The starting design is a 94-residue minibinder set against N-acetylmuramoyl-L-alanine amidase from Streptomyces, or possibly one domain of it. All structures and binding outcomes here are computed, and no experiment backs them.

Target sequence: MNASRLRRTIGIGIAAMLSLSALAAPSSAREQDDHYSILRQSGGNPNIRLWMNDTRYLIHADVTGNPNGRYKEVQLFEGYCYGGGGRGVLTRAAVPAGQGAVVPYGITPRSRCEYTARVTEHNNNNLWLSGWWTAPY

Starting design: MKLSKLVKELLKEKLKDDKNVKFYKHSVSFKFEDGTALSAFFIKQSKNGPETVFISYSDEPKPKKSYVVENENDAKDVAEKVVEYYKKEKKKKQ

In silico complex, binder last:
Amino acid sequence: MNASRLRRTIGIGIAAMLSLSALAAPSSAREQDDHYSILRQSGGNPNIRLWMNDTRYLIHADVTGNPNGRYKEVQLFEGYCYGGGGRGVLTRAAVPAGQGAVVPYGITPRSRCEYTARVTEHNNNNLWLSGWWTAPY
Amino acid sequence: MKLSKLVKELLKEKLKDDKNVKFYKHSVSFKFEDGTALSAFFIKQSKNGPETVFISYSDEPKPKKSYVVENENDAKDVAEKVVEYYKKEKKKKQ
Repeated sequence: MNASRLRRTIGIGIAAMLSLSALAAPSSAREQDDHYSILRQSGGNPNIRLWMNDTRYLIHADVTGNPNGRYKEVQLFEGYCYGGGGRGVLTRAAVPAGQGAVVPYGITPRSRCEYTARVTEHNNNNLWLSGWWTAPY
Repeated sequence: MKLSKLVKELLKEKLKDDKNVKFYKHSVSFKFEDGTALSAFFIKQSKNGPETVFISYSDEPKPKKSYVVENENDAKDVAEKVVEYYKKEKKKKQ
């Protein structure tokens, strides 16, 4: 009678638990637990930042505001690389009046290339930088 | 960014009567009575990577929350989470 040692006492409880499991909602959107740091920043208001997702080795650019409201663009810019020039503007976003902006995606930096977050005001040729960061070897 | 556009459209529906909420091409701004601002930023991890939504205060380098949006169900879930976070933070500041 070894097969009959399985207890029937749990049968109703198991069925109820299975019914609850079958009603379980689909999984929710995955939350990221990434680590971030500032590589360079201009300071002040607005603050122009070059920052990194350290977990994924991706750099981003943002600006925290636009208090004068004039048309601006925030850019992630690749400058000089070891042995030559860089790719220039890699990604960009318009900066709305009175609000900050972040570029649409992060970039994997190339070793020995220089990067900055920069803000341009094309109507008057103004340009501001976070400062330059050189990707390590 | 197809899924980020869906999140933003869902937020427009959920928050249509809230004058403290402003919609931008790549973000949504939430202003509080104390003058601080929270944002939901729509960015991709990388050019060809997944779409993400960052919930962040403008003066902080770390997001308070960050979500990957991989499908339409994720977009619906994230829109609800953004509204929930906004309302919770709004209550804290009253």

The binder's fifth strand forms backbone hydrogen bonds with the target loop at Arg30 and Gln32, flanked by salt bridges. Its third strand lies along another target loop, from Gln99 to Gly106, while binder loops reach the target's strands at Tyr36, Ile38 and Leu58. Each variant is built on, and compared with, the best so far, called the working design.

## Positions 58 and 77

What does Ser58Gly/Asp77Asn do? Binder Ser58 grazes the target's Arg49 and Thr64, while Asp77 rests on target Ser28 and hydrogen-bonds to the Ala29 backbone.

Predicted affinity decreases sharply, and no reliable pose emerges. Glycine may loosen the loop, or neutral asparagine may hold the backbone less well.

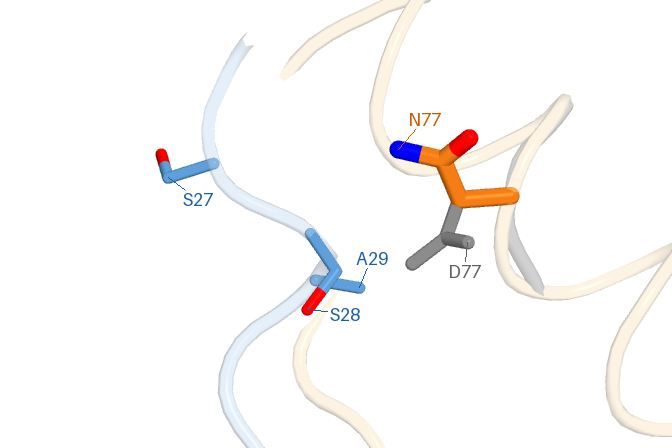
Asp77Asn near target Ser28 and Ala29, with the variant overlaid on the earlier pose, the old side chain gray, the new one orange and target residues blue. In every panel, a dashed line is a polar contact in that particular model; the description keeps to bonds found in a majority of the models.

## Positions 43 and 74

How does Ile43Val/Asp74Glu fare? Binder Ile43 lies against the target's Val102 and Pro104, and helix residue Asp74 against its Ala29.

This variant is predicted to bind worse. Both new residues keep those partners, though binder Ser29 loses its hydrogen bond to target Gln99. The smaller valine may fill the nonpolar patch less fully.

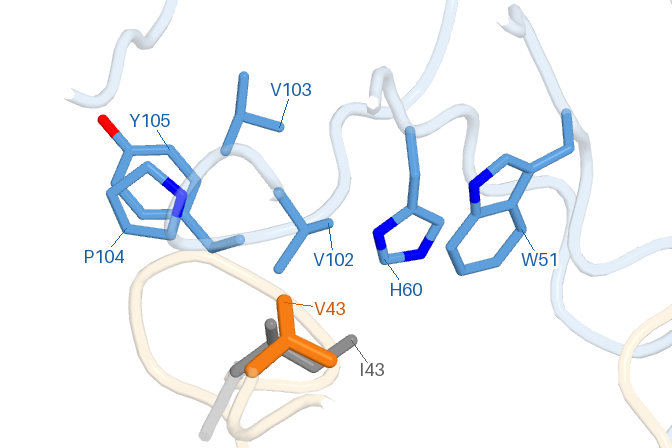
Ile43Val beside target Val102 and Pro104.

## Positions 47 and 80

What follows from Lys47Glu/Glu80Asp? Binder Lys47 leans on the target's Tyr105, and Glu80 has no lasting target contact.

Predicted affinity increases, and both swaps enter the working design. Glu47 still meets target Tyr105, now joined by binder Lys44, while Asp80 stays clear. Reversing a charge may ease repulsion in this lysine-rich binder, but the contacts explain little.

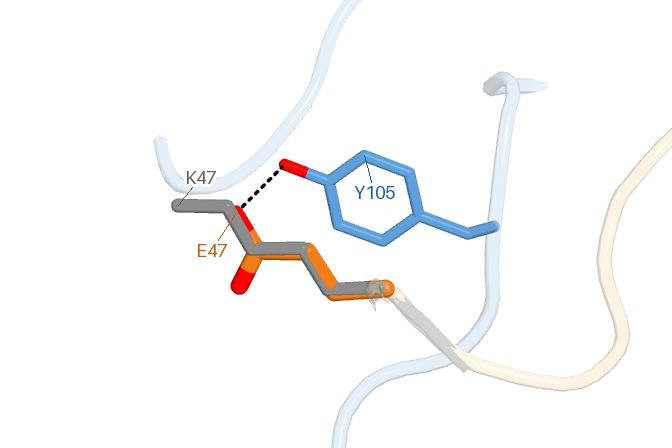
Lys47Glu beside target Tyr105.

## Positions 39 and 66

Where does Ser39Leu/Ser66His lead? Binder Ser39 now only brushes the target's Gln99, while Ser66 holds target Gln32 through backbone pairing and another hydrogen bond.

The variant is predicted to bind much worse. Leu39 meets target Gln99, and His66 keeps the pairing and bonds to target Tyr36. However, both position 66 and binder Gln45 lose a hydrogen bond to Gln32, suggesting that bulk disturbs this polar network.

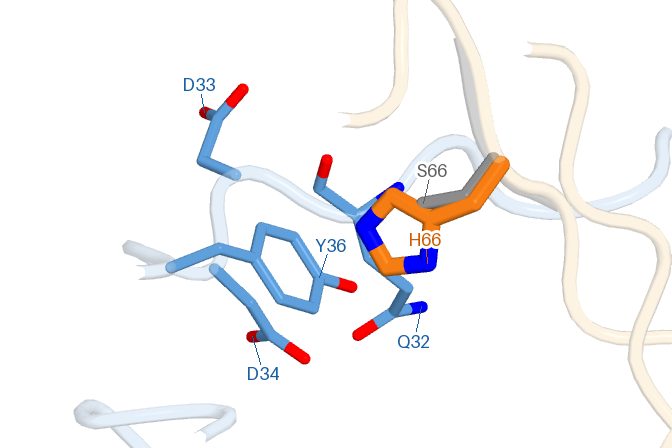
Ser66His near target Gln32 and Tyr36.

## Positions 45 and 61

What about Gln45Tyr/Pro61Val? Binder Gln45 hydrogen-bonds to the target's Gln32, lies against Arg56 and pairs with the Gly106 backbone. Binder Pro61 touches target Ile38.

Predicted affinity decreases. Tyr45 keeps those partners and reaches target Leu58, which binder Ser46 leaves, and Val61 adds target Trp51. The tyrosine may crowd its neighbor, or valine may not repay the loss of proline's rigidity.

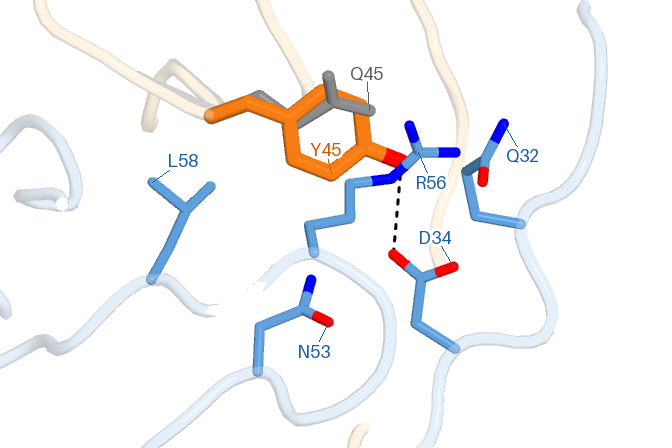
Gln45Tyr among target Gln32, Arg56 and Leu58.

## Positions 63 and 81

How does the binder take Pro63Val/Lys81Leu? Its Pro63 sits against the target's Tyr36, and its Lys81 skims target Ser28.

A large decrease in predicted affinity follows, with no dependable pose. Proline may shape the loop against the tyrosine ring, although replacing a helix charge with leucine could also matter.

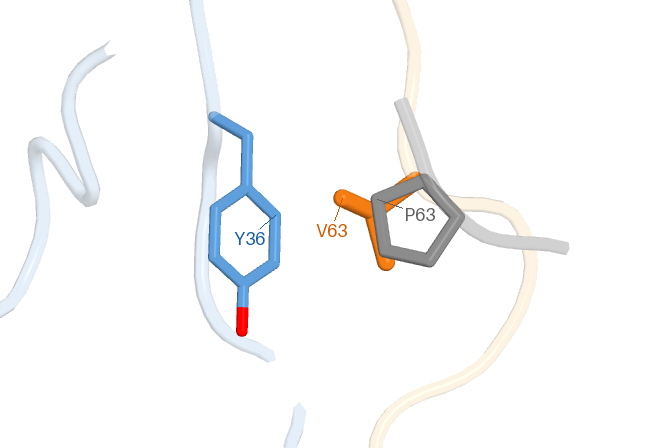
Pro63Val beside target Tyr36.

## Positions 44 and 68

What comes of Lys44Glu/Val68Thr? Binder Lys44 pairs with the backbone of target Pro104 and touches Tyr105. Binder Val68 pairs with target Arg30 and nestles against it and Gln32.

This pair is predicted to bind far worse, and its placement is uncertain. Both swaps alter residues that make backbone bonds, so changed charge or polarity may unsettle either anchor.

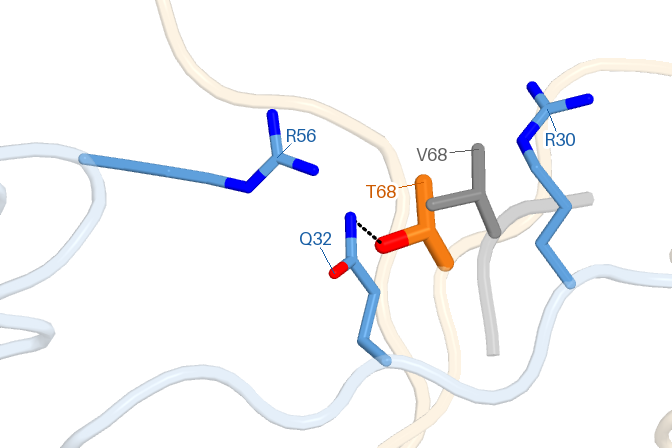
Val68Thr near target Arg30 and Gln32.

## Positions 29 and 45

What happens with Ser29Asn/Gln45Ala? Binder Ser29 is now at the fringe of target Gln99, while Gln45 engages the target's Gln32, Arg56 and Gly106.

Predicted affinity decreases steeply. Asn29 hydrogen-bonds to target Gln99, but Ala45 makes no lasting contact, and binder Ser46 and Glu47 lose their partners. Alanine is probably too small to seat this loop.

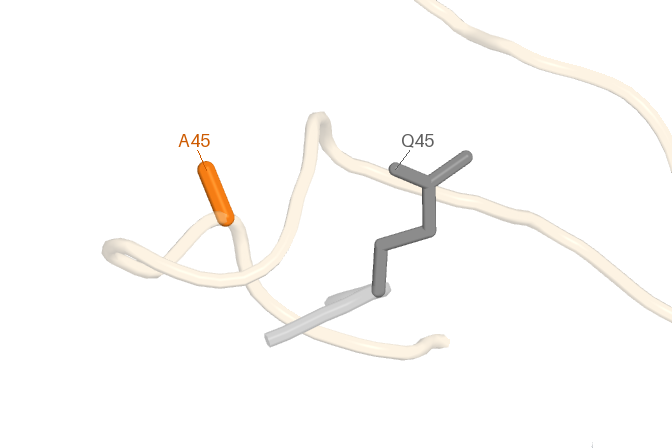
Gln45Ala, with the old binder overlaid on the new pose and no target residue near enough to draw.

## Positions 45 and 61 again

What does Gln45Leu/Pro61Phe bring? Binder Gln45 still meets the target's Gln32, Arg56 and Gly106, and Pro61 its Ile38.

The variant is predicted to bind better and becomes the working design. Leu45 gives up the bond to target Gln32, keeps Arg56 and Gly106, and adds Leu58. Phe61 spreads over target Tyr36, Ser37 and Ile38. Better-fitting nonpolar contact at either site could explain the gain.

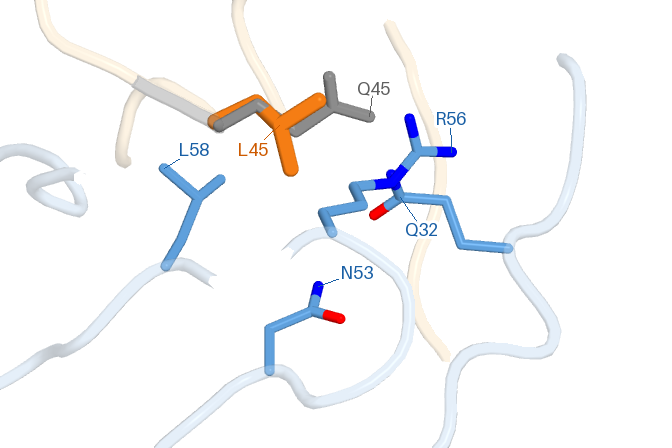
Gln45Leu near target Arg56 and Leu58.

## Positions 46 and 54

How does Ser46Lys/Phe54His compare? Binder Ser46 touches the target's Leu58, while Phe54 no longer has a steady partner.

It is predicted to bind much worse. Lys46 stays on target Leu58 and His54 grazes target Gln32 and Tyr36, but binder Ser29 and Ser39 lose their bonds to target Gln99. A long, charged side chain may sit poorly by the leucine.

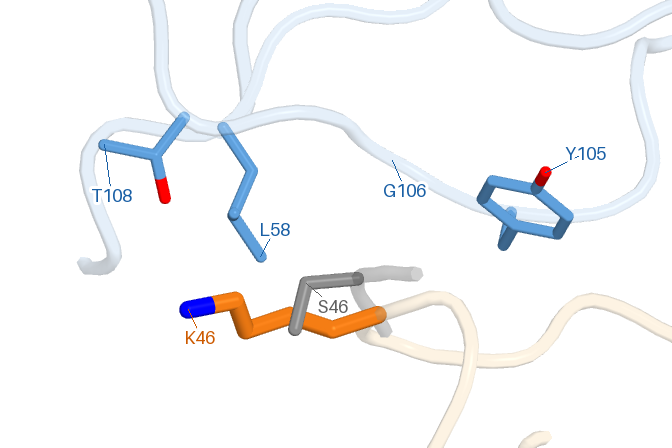
Ser46Lys near target Leu58 and Tyr105.

## Positions 24 and 61

What is the effect of Tyr24Thr/Phe61Ile? Binder Tyr24 covers the target's Pro96 and Gln99, and Phe61 its Tyr36, Ser37 and Ile38.

Predicted affinity decreases. Thr24 reaches only target Pro96. Ile61 keeps its partners and adds target Arg49, but binder Glu60 loses its backbone bond to that arginine. Either ring may offer a broad face that the smaller replacement cannot match.

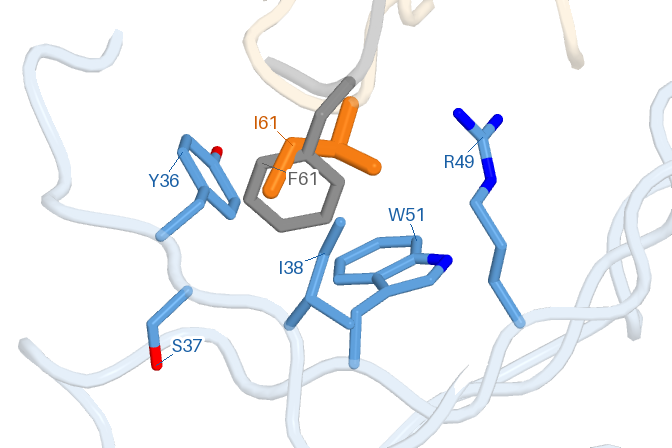
Phe61Ile near target Tyr36, Ile38 and Arg49.

## Positions 60 and 67

Where does Glu60Phe/Tyr67Met leave the design? Binder Glu60 hydrogen-bonds through its backbone to the target's Arg49, and Tyr67 lies on target Glu31.

The result is predicted to bind worse. Phe60 meets target Asp62 and Ala101 instead, and binder Ser58 takes over the Arg49 bond. Met67 only skims the target loop, so losing the tyrosine's support may contribute.

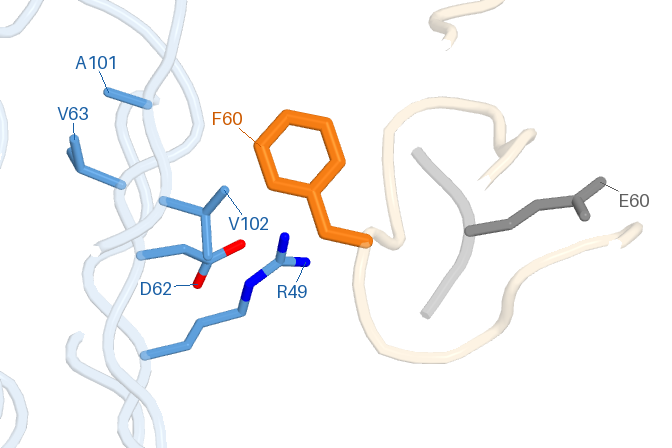
Glu60Phe near target Arg49, Asp62 and Ala101, with the old binder overlaid on the new pose.

## Positions 41 and 67

What results from Phe41Ser/Tyr67His? Binder Phe41 spans the target's Gly100, Ala101 and Val102, and Tyr67 rests on its Glu31.

Predicted affinity decreases greatly. His67 retains target Glu31, but Ser41 hardly reaches target Val102. Stripping the ring from this nonpolar stretch is a plausible cause.

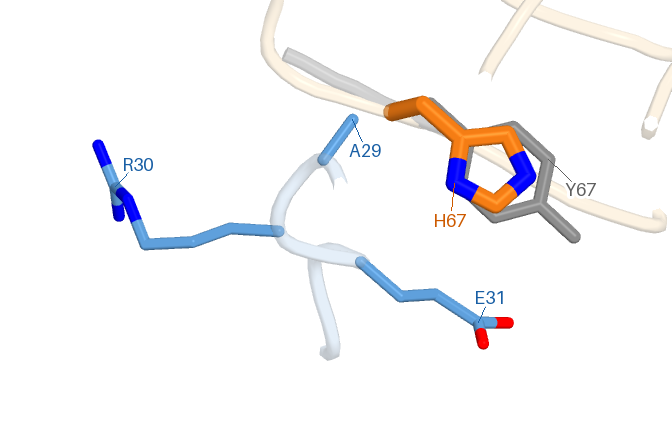
Tyr67His beside target Arg30 and Glu31.

## Positions 41 and 77

And Phe41Trp/Asp77Glu? Binder Phe41 covers target Gly100 through Val102, while Asp77 meets target Ser28 and bonds to the Ala29 backbone.

This variant is predicted to bind far worse. Both larger residues keep those contacts, yet binder Ser29 and Ser39 lose their bonds to target Gln99. The extra size may shift the binder out of a close fit.

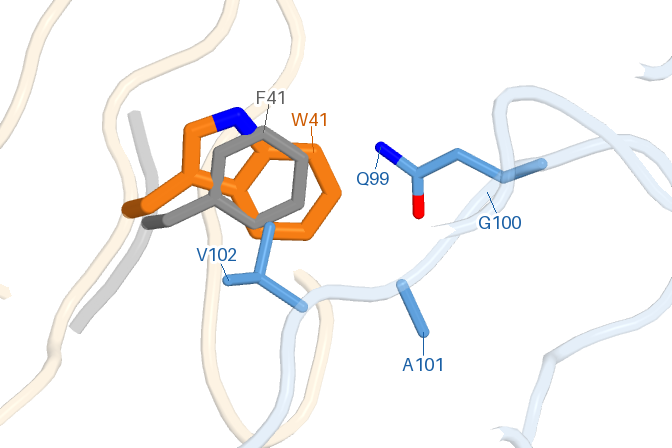
Phe41Trp along target Gln99 to Val102.

## Positions 43 and 54

What does Ile43Phe/Phe54His change? Binder Ile43 contacts the target's Val102 and Pro104, and Phe54 has no regular partner.

Predicted affinity increases, and the working design takes both swaps. Phe43 keeps its partners and reaches target Trp51 and His60, while His54 meets target Tyr36. Binder Ser27 replaces Ser29 in bonding to target Gln99. The ring at 43 plausibly fills an aromatic-lined hollow. Since His54 also appeared in a losing variant, its share is unclear.

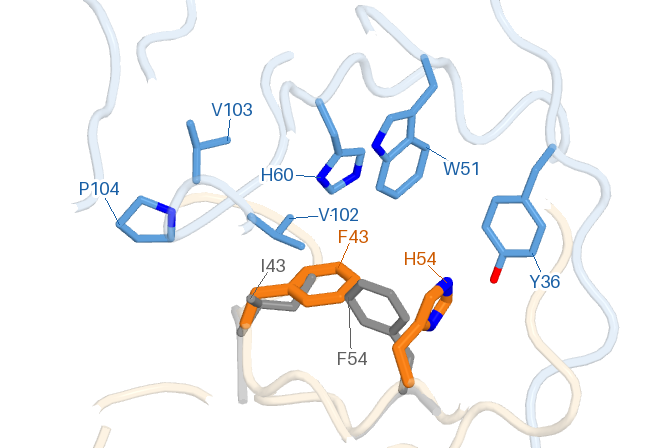
Ile43Phe/Phe54His among target Tyr36, Trp51, His60, Val102 and Pro104.

## Positions 43 and 45

How does Phe43Gln/Leu45Glu turn out? Binder Phe43 touches the target's Trp51, His60, Val102 and Pro104, and Leu45 its Arg56 and Gly106.

The pair is predicted to bind much worse. Gln43 hydrogen-bonds to target His60 and the Val103 backbone but leaves Trp51. Glu45 forms a salt bridge with target Arg56 and bonds to Gln32. These polar links probably fail to repay the cost of shedding water and losing nonpolar contact.

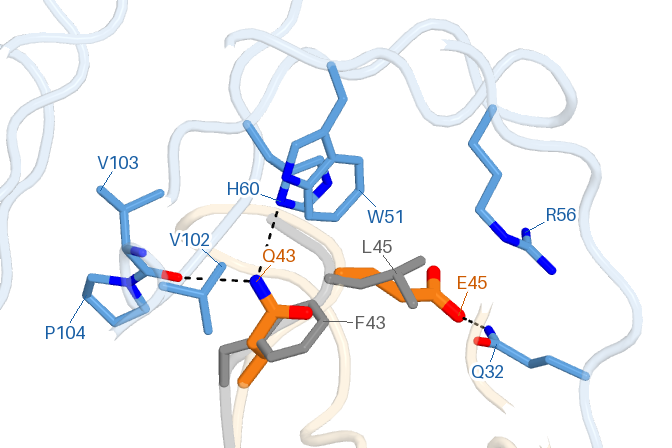
Phe43Gln/Leu45Glu near target Gln32, Trp51, Arg56 and His60.

## The resulting design

The best design carries Ile43Phe/Gln45Leu/Lys47Glu/Phe54His/Pro61Phe/Glu80Asp. It is predicted to bind far better than the start, with a confidently modelled interface.

Final design: MKLSKLVKELLKEKLKDDKNVKFYKHSVSFKFEDGTALSAFFFKLSENGPETVHISYSDEFKPKKSYVVENENDAKDVADKVVEYYKKEKKKKQ

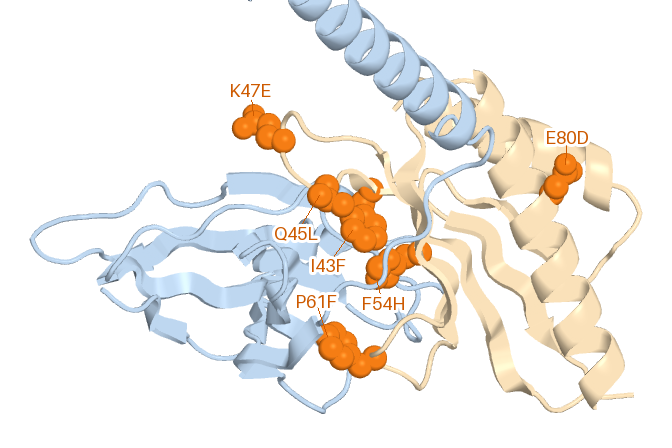
The whole final complex, target pale blue and binder pale orange, with side chains that differ from the start as orange spheres.

## What the target wants

Because the swaps come in pairs, preferences at single positions are inferences. The predictions favor well-fitted nonpolar side chains on the binder: Phe41 over target Gly100 and Val102, Phe43 between target Trp51, His60 and Pro104, Leu45 against target Arg56, and Phe61 across target Tyr36 to Ile38, Arg49 and Trp51.

They also favor keeping the backbone bonds from binder Lys44, Leu45, Ser66 and Val68, and the salt bridges from binder Lys65 and Glu70 to target Glu31 and Arg30. Binder Tyr24 and small polar residues suit target Gln99, while binder Pro63, Tyr67 and Asp77 appear worth keeping.

They disfavor a small or polar residue at binder position 43, alanine, tyrosine or glutamate at 45, serine or tryptophan at 41, and bulk in place of the serines at 39, 46 and 66.